# Mutating a minibinder against a phosphotransferase EIIB domain

The target was a phosphotransferase system EIIB component type 2/3 domain-containing protein from Erysipelotrichaceae.

Target sequence: MKKIILLCIHGMSAHLIAQKLQEALPETEIISMGIEQLAINDEISQILLAPQIRYCENELKNTYPNILIQVISMDNYASMDVMGIIEECKI

Starting binder: SFSILEKVLILFIKALEKILRELKGLSEEKLKEIIKMLIEFFEAMIFDIIEKEEEGELDEEGEEKSLEIYEKGFDNFVKLVIEENQ

Here is the predicted structure of the unmutated complex.
Amino acid sequence: MKKIILLCIHGMSAHLIAQKLQEALPETEIISMGIEQLAINDEISQILLAPQIRYCENELKNTYPNILIQVISMDNYASMDVMGIIEECKI
Amino acid sequence: SFSILEKVLILFIKALEKILRELKGLSEEKLKEIIKMLIEFFEAMIFDIIEKEEEGELDEEGEEKSLEIYEKGFDNFVKLVIEENQ
């Protein structure tokens, strides 16, 4: 089963977007969390970054070279455009 | 006319008012969680405004496009939260 983490500052605002993503991707597990609670295991294939924590992108790519790290654009994040997020982040 | 920050603050306040009006029966703990989610969502929009302003992208057209996106975001947030808690 594919697992994707949606990461934001505190894990609060990403919850609603993760819920809509989960509805669109019933065979994928979507997990939201805050940056300080980031927990990675072998099942995680992708991490999506909320736009306000895009500064973490390079560090995460260096730390987890086998995980796809994608930043969600503010336009898609603010509008909660699930299909736009799927396309932009190559899900 | 209002600045983009004032307009987004007005959108935030309207979203908060709708949540408080529609979800009167929620526990204080659950309502606090929803408000924290809304605040973090609002913070993301503020960071976007700051970045666009620094890059010179908030001319009249850019401001209008951004506000349409933020308004849609608050509307979707409110709808989703109300649906989950009624």
């Amino acid at each position: 089963m594919k697992k994707i983490i949606l990461l934001c500052i505190h894990g609060m605002s990403a919850h609603l977007i993760a819920q809509k993503l989960q509805e669109a991707l019933p065979e994928t597990e979507i997990i939201s969390m805050g940056i300080e609670q980031l927990a990675i295991n072998d099942e995680i294939s992708q991490i999506l970054l909320a736009p306000q924590i895009r500064y973490c992108e390079n560090e995460l790519k260096n730390t987890y070279p086998n995980i796809l790290i994608q930043v969600i654009s503010m336009d898609n994040y603010a509008s909660m455009d699930v299909m736009g997020i799927i396309e932009e982040c190559k899900i | 006319s209002f600045s983009i920050l004032e307009k987004v603050l007005i959108l935030f306040i309207k979203a908060l008012e709708k949540i408080l009006r529609e979800l009167k029966g929620l526990s204080e703990e659950k309502l606090k969680e929803i408000i924290k989610m809304l605040i973090e969502f609002f913070e993301a929009m503020i960071f976007d405004i700051i970045e666009k302003e620094e890059e010179g992208e908030l001319d009249e057209e850019g401001e209008e496009k951004s506000l349409e996106i933020y308004e849609k975001g608050f509307d979707n947030f409110v709808k989703l939260v109300i649906e989950e808690n009624q």

Every structure and binding effect described here was computed rather than measured.

## Valine in place of Ala44, glutamate in place of Phe47

On the binder's helix 2, Ala44 rested against the target's Tyr77, and Phe47 against its Gln52. The candidate's predicted affinity increased, making it the working design. Val44 also reached the target's Met74, while Glu47 stayed against Gln52. Fuller hydrophobic packing may have helped, though neither mutation was tested alone.

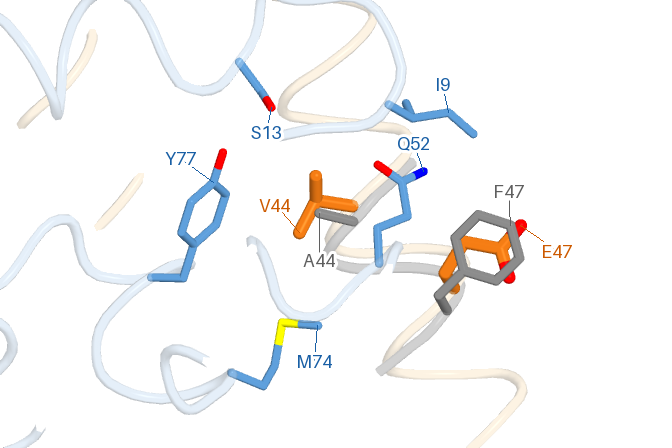
Val44 and Glu47 near the target's Gln52, Met74 and Tyr77, with old side chains gray, new ones orange and target residues blue. In every panel, a dashed line is a polar contact in that particular model; the text follows the consensus of the predictions, so the two can differ.

## Glutamine in place of Glu33, valine in place of Glu40

The binder's Glu33 grazed the target's Met12, while Glu40 hydrogen-bonded to the target backbone at His10, Met12 and Ser13. The predicted effect on binding was strongly unfavorable. No reliable complex emerged, plausibly because valine's side chain cannot accept hydrogen bonds.

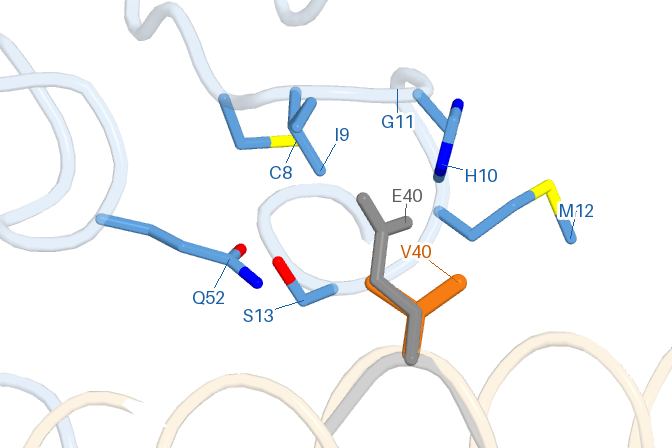
Val40, overlaid on the earlier pose, near the target's His10, Met12 and Ser13.

## Isoleucine in place of Val44, glutamate in place of Lys72

The binder's Val44 touched the target's Met74 and Tyr77; Lys72, on helix 3, touched its Ser79. With both mutations, predicted binding stayed about the same, and they were not kept. Each new residue retained the old partners, suggesting some tolerance at both sites.

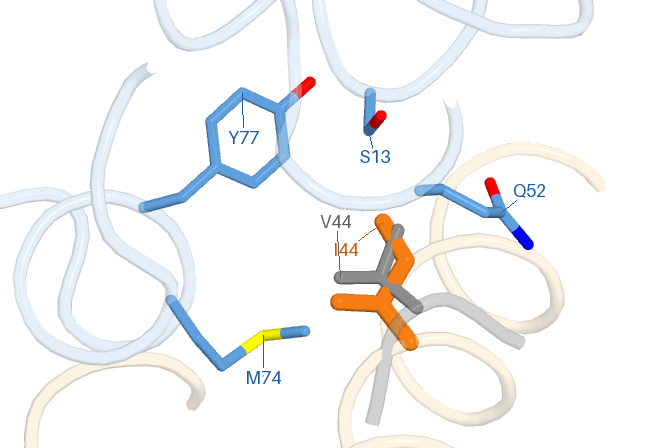
Ile44 beside the target's Met74 and Tyr77.

## Arginine in place of Lys36, isoleucine in place of Met37

Both original binder residues lay against the target's Met12, and Met37 also reached its His15. The pair made a looser predicted binder than the working design. Both replacements kept Met12, but Ile37 lost His15, perhaps lacking methionine's reach.

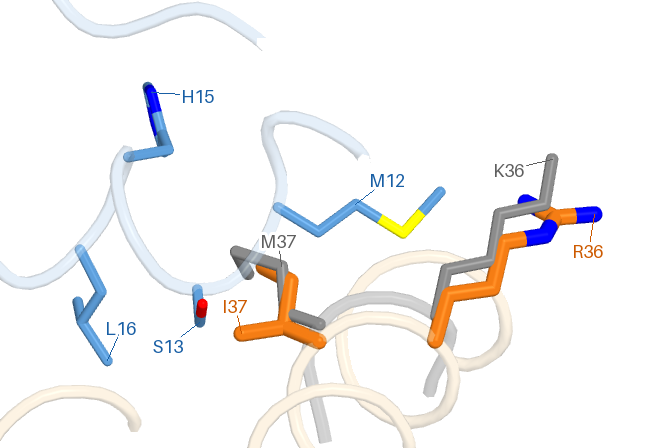
Arg36 and Ile37 near the target's Met12 and His15.

## Phenylalanine in place of Met37, methionine in place of Leu80

The binder's Met37 met the target's Met12 and His15, while Leu80, on helix 3, met its Leu16 and Lys20. Predicted affinity fell sharply. The model found no dependable pose; a rigid ring may fit poorly at 37, but either mutation could be responsible.

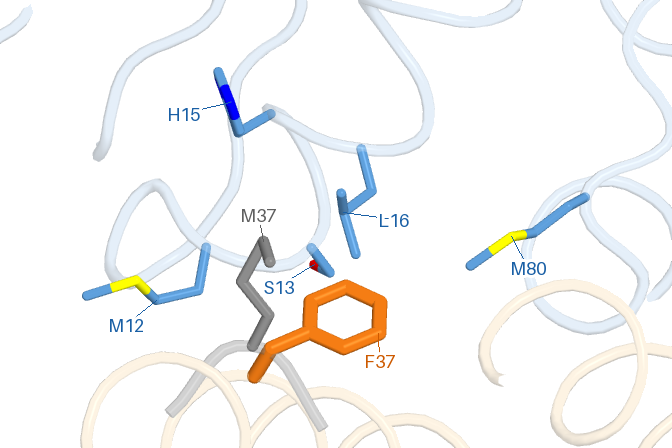
Phe37 near the target's Met12, His15 and Leu16.

## Leucine in place of Met37, tryptophan in place of Gly73

Here the binder's Met37 changed alongside Gly73, which skimmed the target's Ala78, Ser79 and Met80. The computed effect was very unfavorable, leaving the binding mode uncertain. Tryptophan may have overcrowded a spot where glycine let helix 3 approach closely.

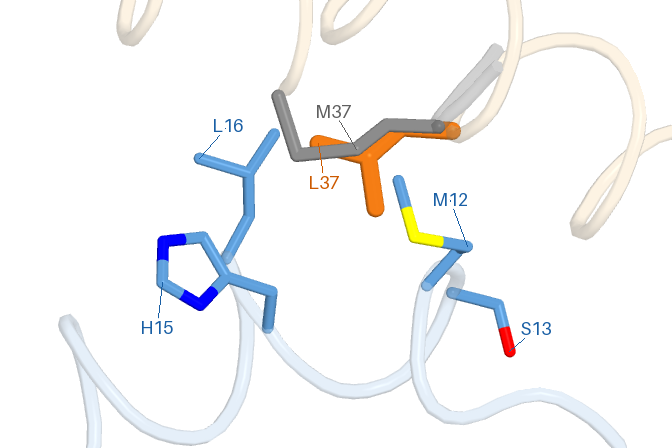
Leu37, overlaid on the earlier pose, near the target's Met12 and His15.

## Valine in place of Glu33, asparagine in place of Ile69

The binder's Glu33 brushed the target's Met12, and Ile69 lay across its Asp75, Ala78 and Ser79. With these mutations, predicted binding weakened. No pose was trustworthy, but polar asparagine might replace isoleucine's nonpolar surface poorly.

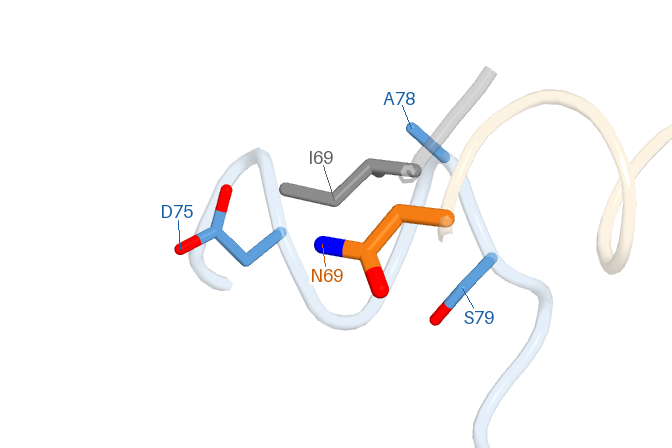
Asn69 near the target's Asp75, Ala78 and Ser79.

## Glutamate in place of Phe41

The binder's Phe41 nestled against the target's Ala78 and Met80. This single mutation made a far looser predicted binder, without a convincing pose. Burying a charge against those nonpolar side chains was probably costly.

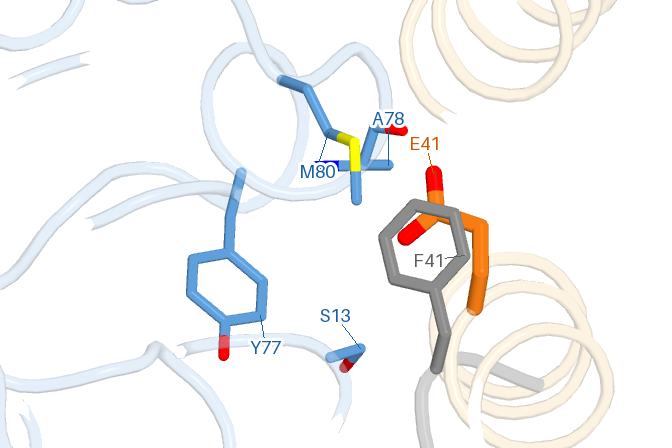
Glu41 near the target's Ala78 and Met80.

## Phenylalanine in place of Asn76, lysine in place of Glu84

The binder's Asn76 hydrogen-bonded to the target's Ser79 backbone and touched its Met80. Glu84 sat near the target's similarly charged Glu23. Predicted affinity dropped steeply, and the complex was poorly defined. Losing the hydrogen bond may have outweighed any relief of repulsion.

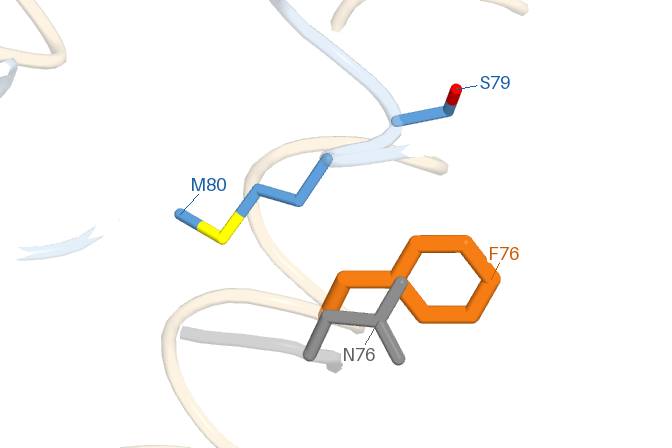
Phe76 near the target's Ser79 and Met80.

## Isoleucine in place of Glu40, alanine in place of Phe41

The binder's Glu40 gripped the target backbone around Met12, and Phe41 covered the target's Ala78 and Met80. The modelled effect was heavily unfavorable, with no credible pose. The pair presumably sacrificed both hydrogen bonding and hydrophobic bulk.

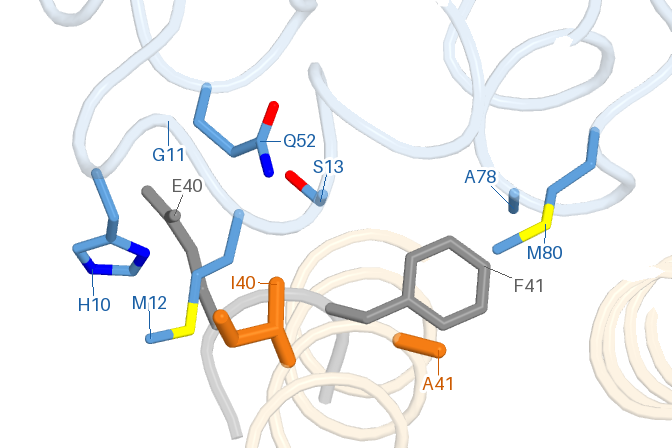
Ile40 and Ala41 near the target's Met12, Ser13, Ala78 and Met80.

## Leucine in place of Met37, phenylalanine in place of Val81

The binder's Met37 contacted the target's Met12 and His15, while Val81 just reached its Leu16. With both replaced, predicted binding weakened greatly, and no placement was reliable. Leu37 had now appeared in two poor candidates, suggesting methionine fit better, although each also introduced a bulky aromatic.

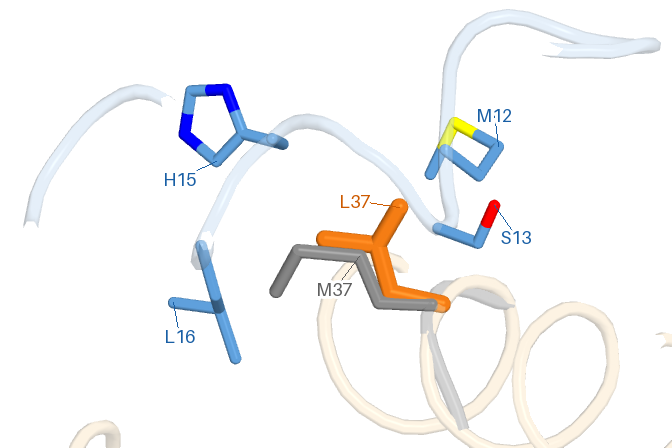
Leu37, placed on the earlier pose, beside the target's Met12, His15 and Leu16.

## Glutamate in place of Val44, leucine in place of Phe77

The binder's Val44 leaned on the target's Met74 and Tyr77, and Phe77 on its Leu16 and Met80. The result was a much looser predicted binder with an uncertain pose. Charging one hydrophobic contact and shrinking another could each have hurt.

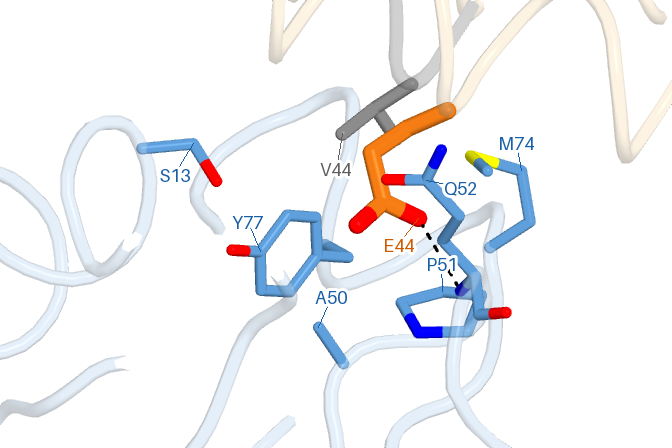
Glu44 near the target's Met74 and Tyr77.

## Phenylalanine in place of Leu80

The binder's Leu80 sat against the target's Leu16 and Lys20. Predicted affinity rose substantially, and this became the working design. Phe80 kept both partners and added the target's Met80 and Val82, apparently filling a hydrophobic patch that leucine only partly covered. Nearby, the binder's Glu83 gained a salt bridge to Lys20, and its Glu84 a hydrogen bond to the target's Gln19.

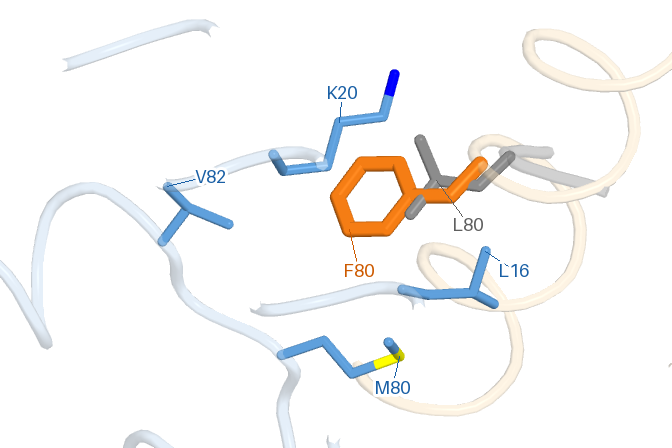
Phe80 among the target's Leu16, Lys20, Met80 and Val82.

## Lysine in place of Glu40, methionine in place of Phe41

The binder's Glu40 hydrogen-bonded to the target's Ser13 and the backbone of His10 and Met12; Phe41 touched the target's Ala78 and Met80. The predicted effect was severely unfavorable. Lys40 made none of those hydrogen bonds, and Met41 kept only Met80. Backbone NH groups need an acceptor, so lysine seems the likelier cause.

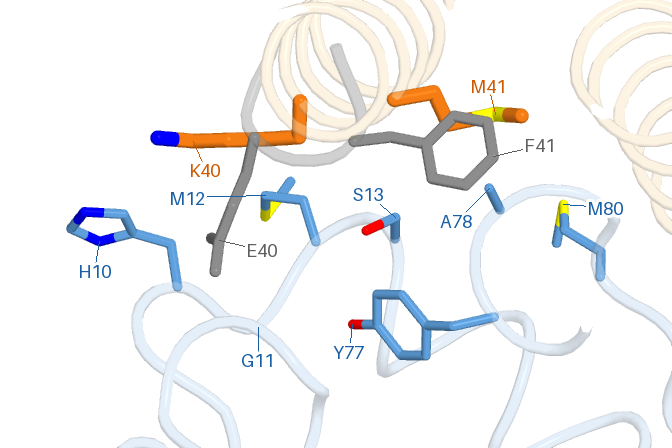
Lys40 and Met41 near the target's His10, Ser13 and Met80.

## Tyrosine in place of Phe41, histidine in place of Lys52

The binder's Phe41 adjoined the target's Ala78 and Met80, while Lys52 scarcely reached its Asp75. With both mutations, predicted binding held about level, and the working design stood. Tyr41 preserved the packing and hydrogen-bonded to Ala78's backbone, while His52 had no stable contact. The changes may have been minor or offsetting.

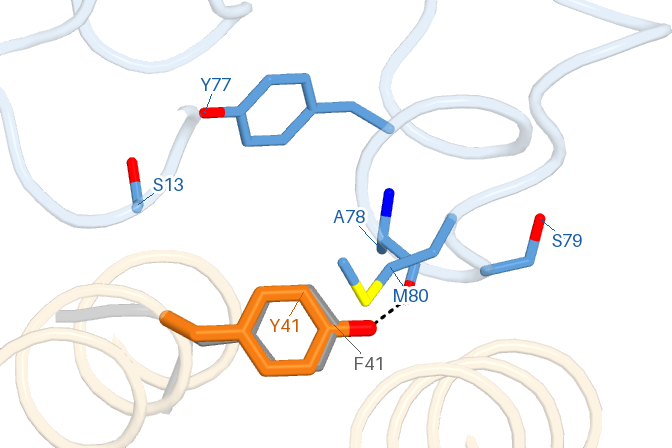
Tyr41 beside the target's Ala78 and Met80.

## Phenylalanine in place of Tyr70

The binder's Tyr70, on helix 3, touched the target's Ala78. The candidate was predicted to be neither appreciably tighter nor looser, and was not adopted. Phe70 kept that contact, suggesting the hydroxyl contributed little.

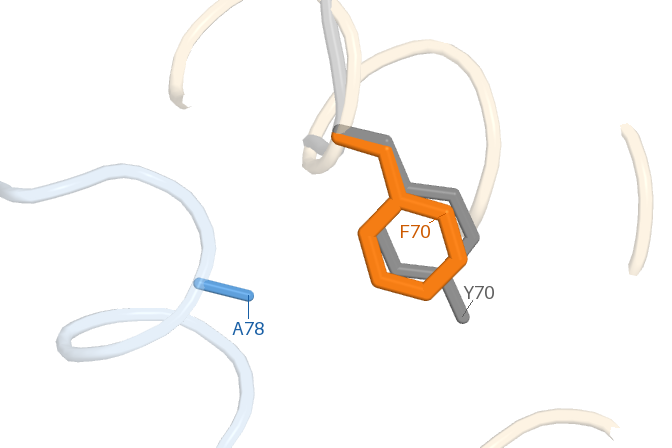
Phe70 beside the target's Ala78.

## Methionine in place of Phe80, aspartate in place of Glu84

The binder's Phe80 spanned the target's Leu16, Lys20, Met80 and Val82, and Glu84 hydrogen-bonded to its Gln19. Predicted affinity decreased sharply. The new methionine missed Val82; Asp84 kept its hydrogen bond but sat near the target's negative Glu23. Thinner packing and repulsion may both have contributed.

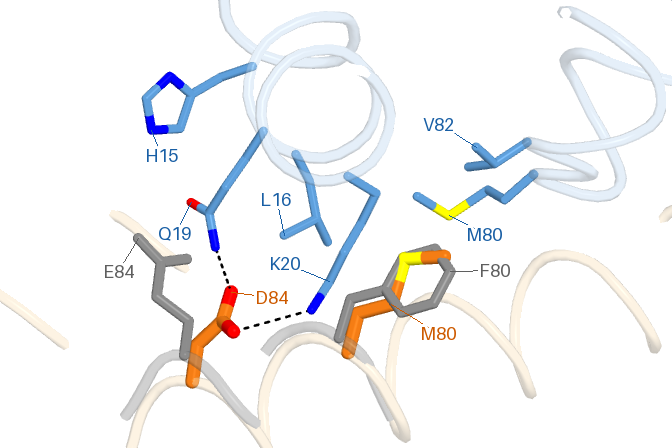
The binder's Met80 and Asp84 near the target's Leu16, Gln19, Lys20 and Val82.

## Isoleucine in place of Phe41, asparagine in place of Ile50

The binder's Phe41 bore on the target's Ala78 and Met80, whereas Ile50 had no lasting target contact. The predicted effect was favorable, and both mutations were kept. Ile41 touched only Met80, and Asn50 stayed clear. The binder's Glu33 and Lys36 gained contact with the target's Met12, and Met37 traded the target's His15 for Ser13. Helix 2 may have resettled, but the contacts do not clearly explain the gain.

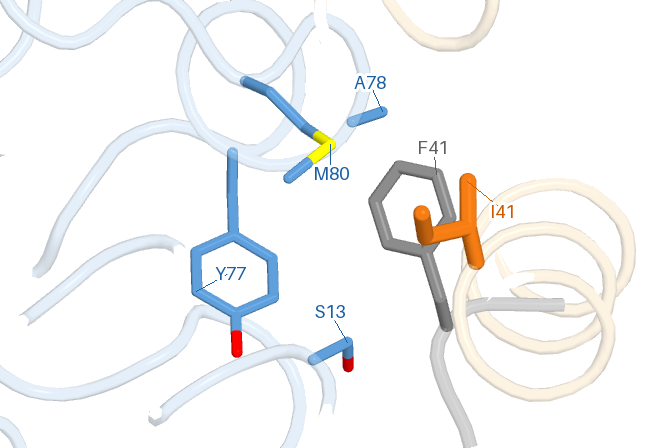
Ile41 near the target's Ala78 and Met80.

## What this target wants from a binder

That candidate was the best overall, carrying Ile41, Val44, Glu47, Asn50 and Phe80. It was predicted to bind far better than the starting design, with a confidently modelled interface.

Final binder: SFSILEKVLILFIKALEKILRELKGLSEEKLKEIIKMLIEIFEVMIEDINEKEEEGELDEEGEEKSLEIYEKGFDNFVKFVIEENQ

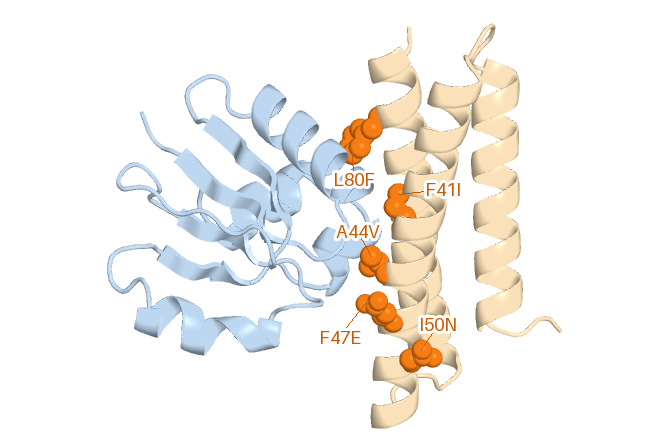
The final complex, with the target pale blue, the binder pale orange and mutated side chains as orange spheres.

On the binder's helix 2, the predictions favor glutamate at 40, hydrogen-bonding around the target's Met12 and Ser13, with methionine at 37 alongside. They favor hydrophobic residues at 41, against the target's Met80, and at 44, against its Met74 and Tyr77. Isoleucine or an aromatic served at 41, and valine or isoleucine at 44.

On helix 3, the clearest preference is phenylalanine at 80, covering the target's Leu16, Lys20, Met80 and Val82. The predictions also support keeping the binder's Ile69 and Phe77 for packing and Asn76 for backbone hydrogen bonds, though these were only changed in pairs. At the edges, the binder's Glu51 formed a salt bridge with the target's Arg54, Lys72 with Asp81, and Glu83 and Glu84 with Lys20.

The predictions argue against a negative charge at binder position 41 and, less certainly because the mutations were paired, against charge at 44, replacing Glu40 or Met37, and bulky rings at 73, 76 or 81.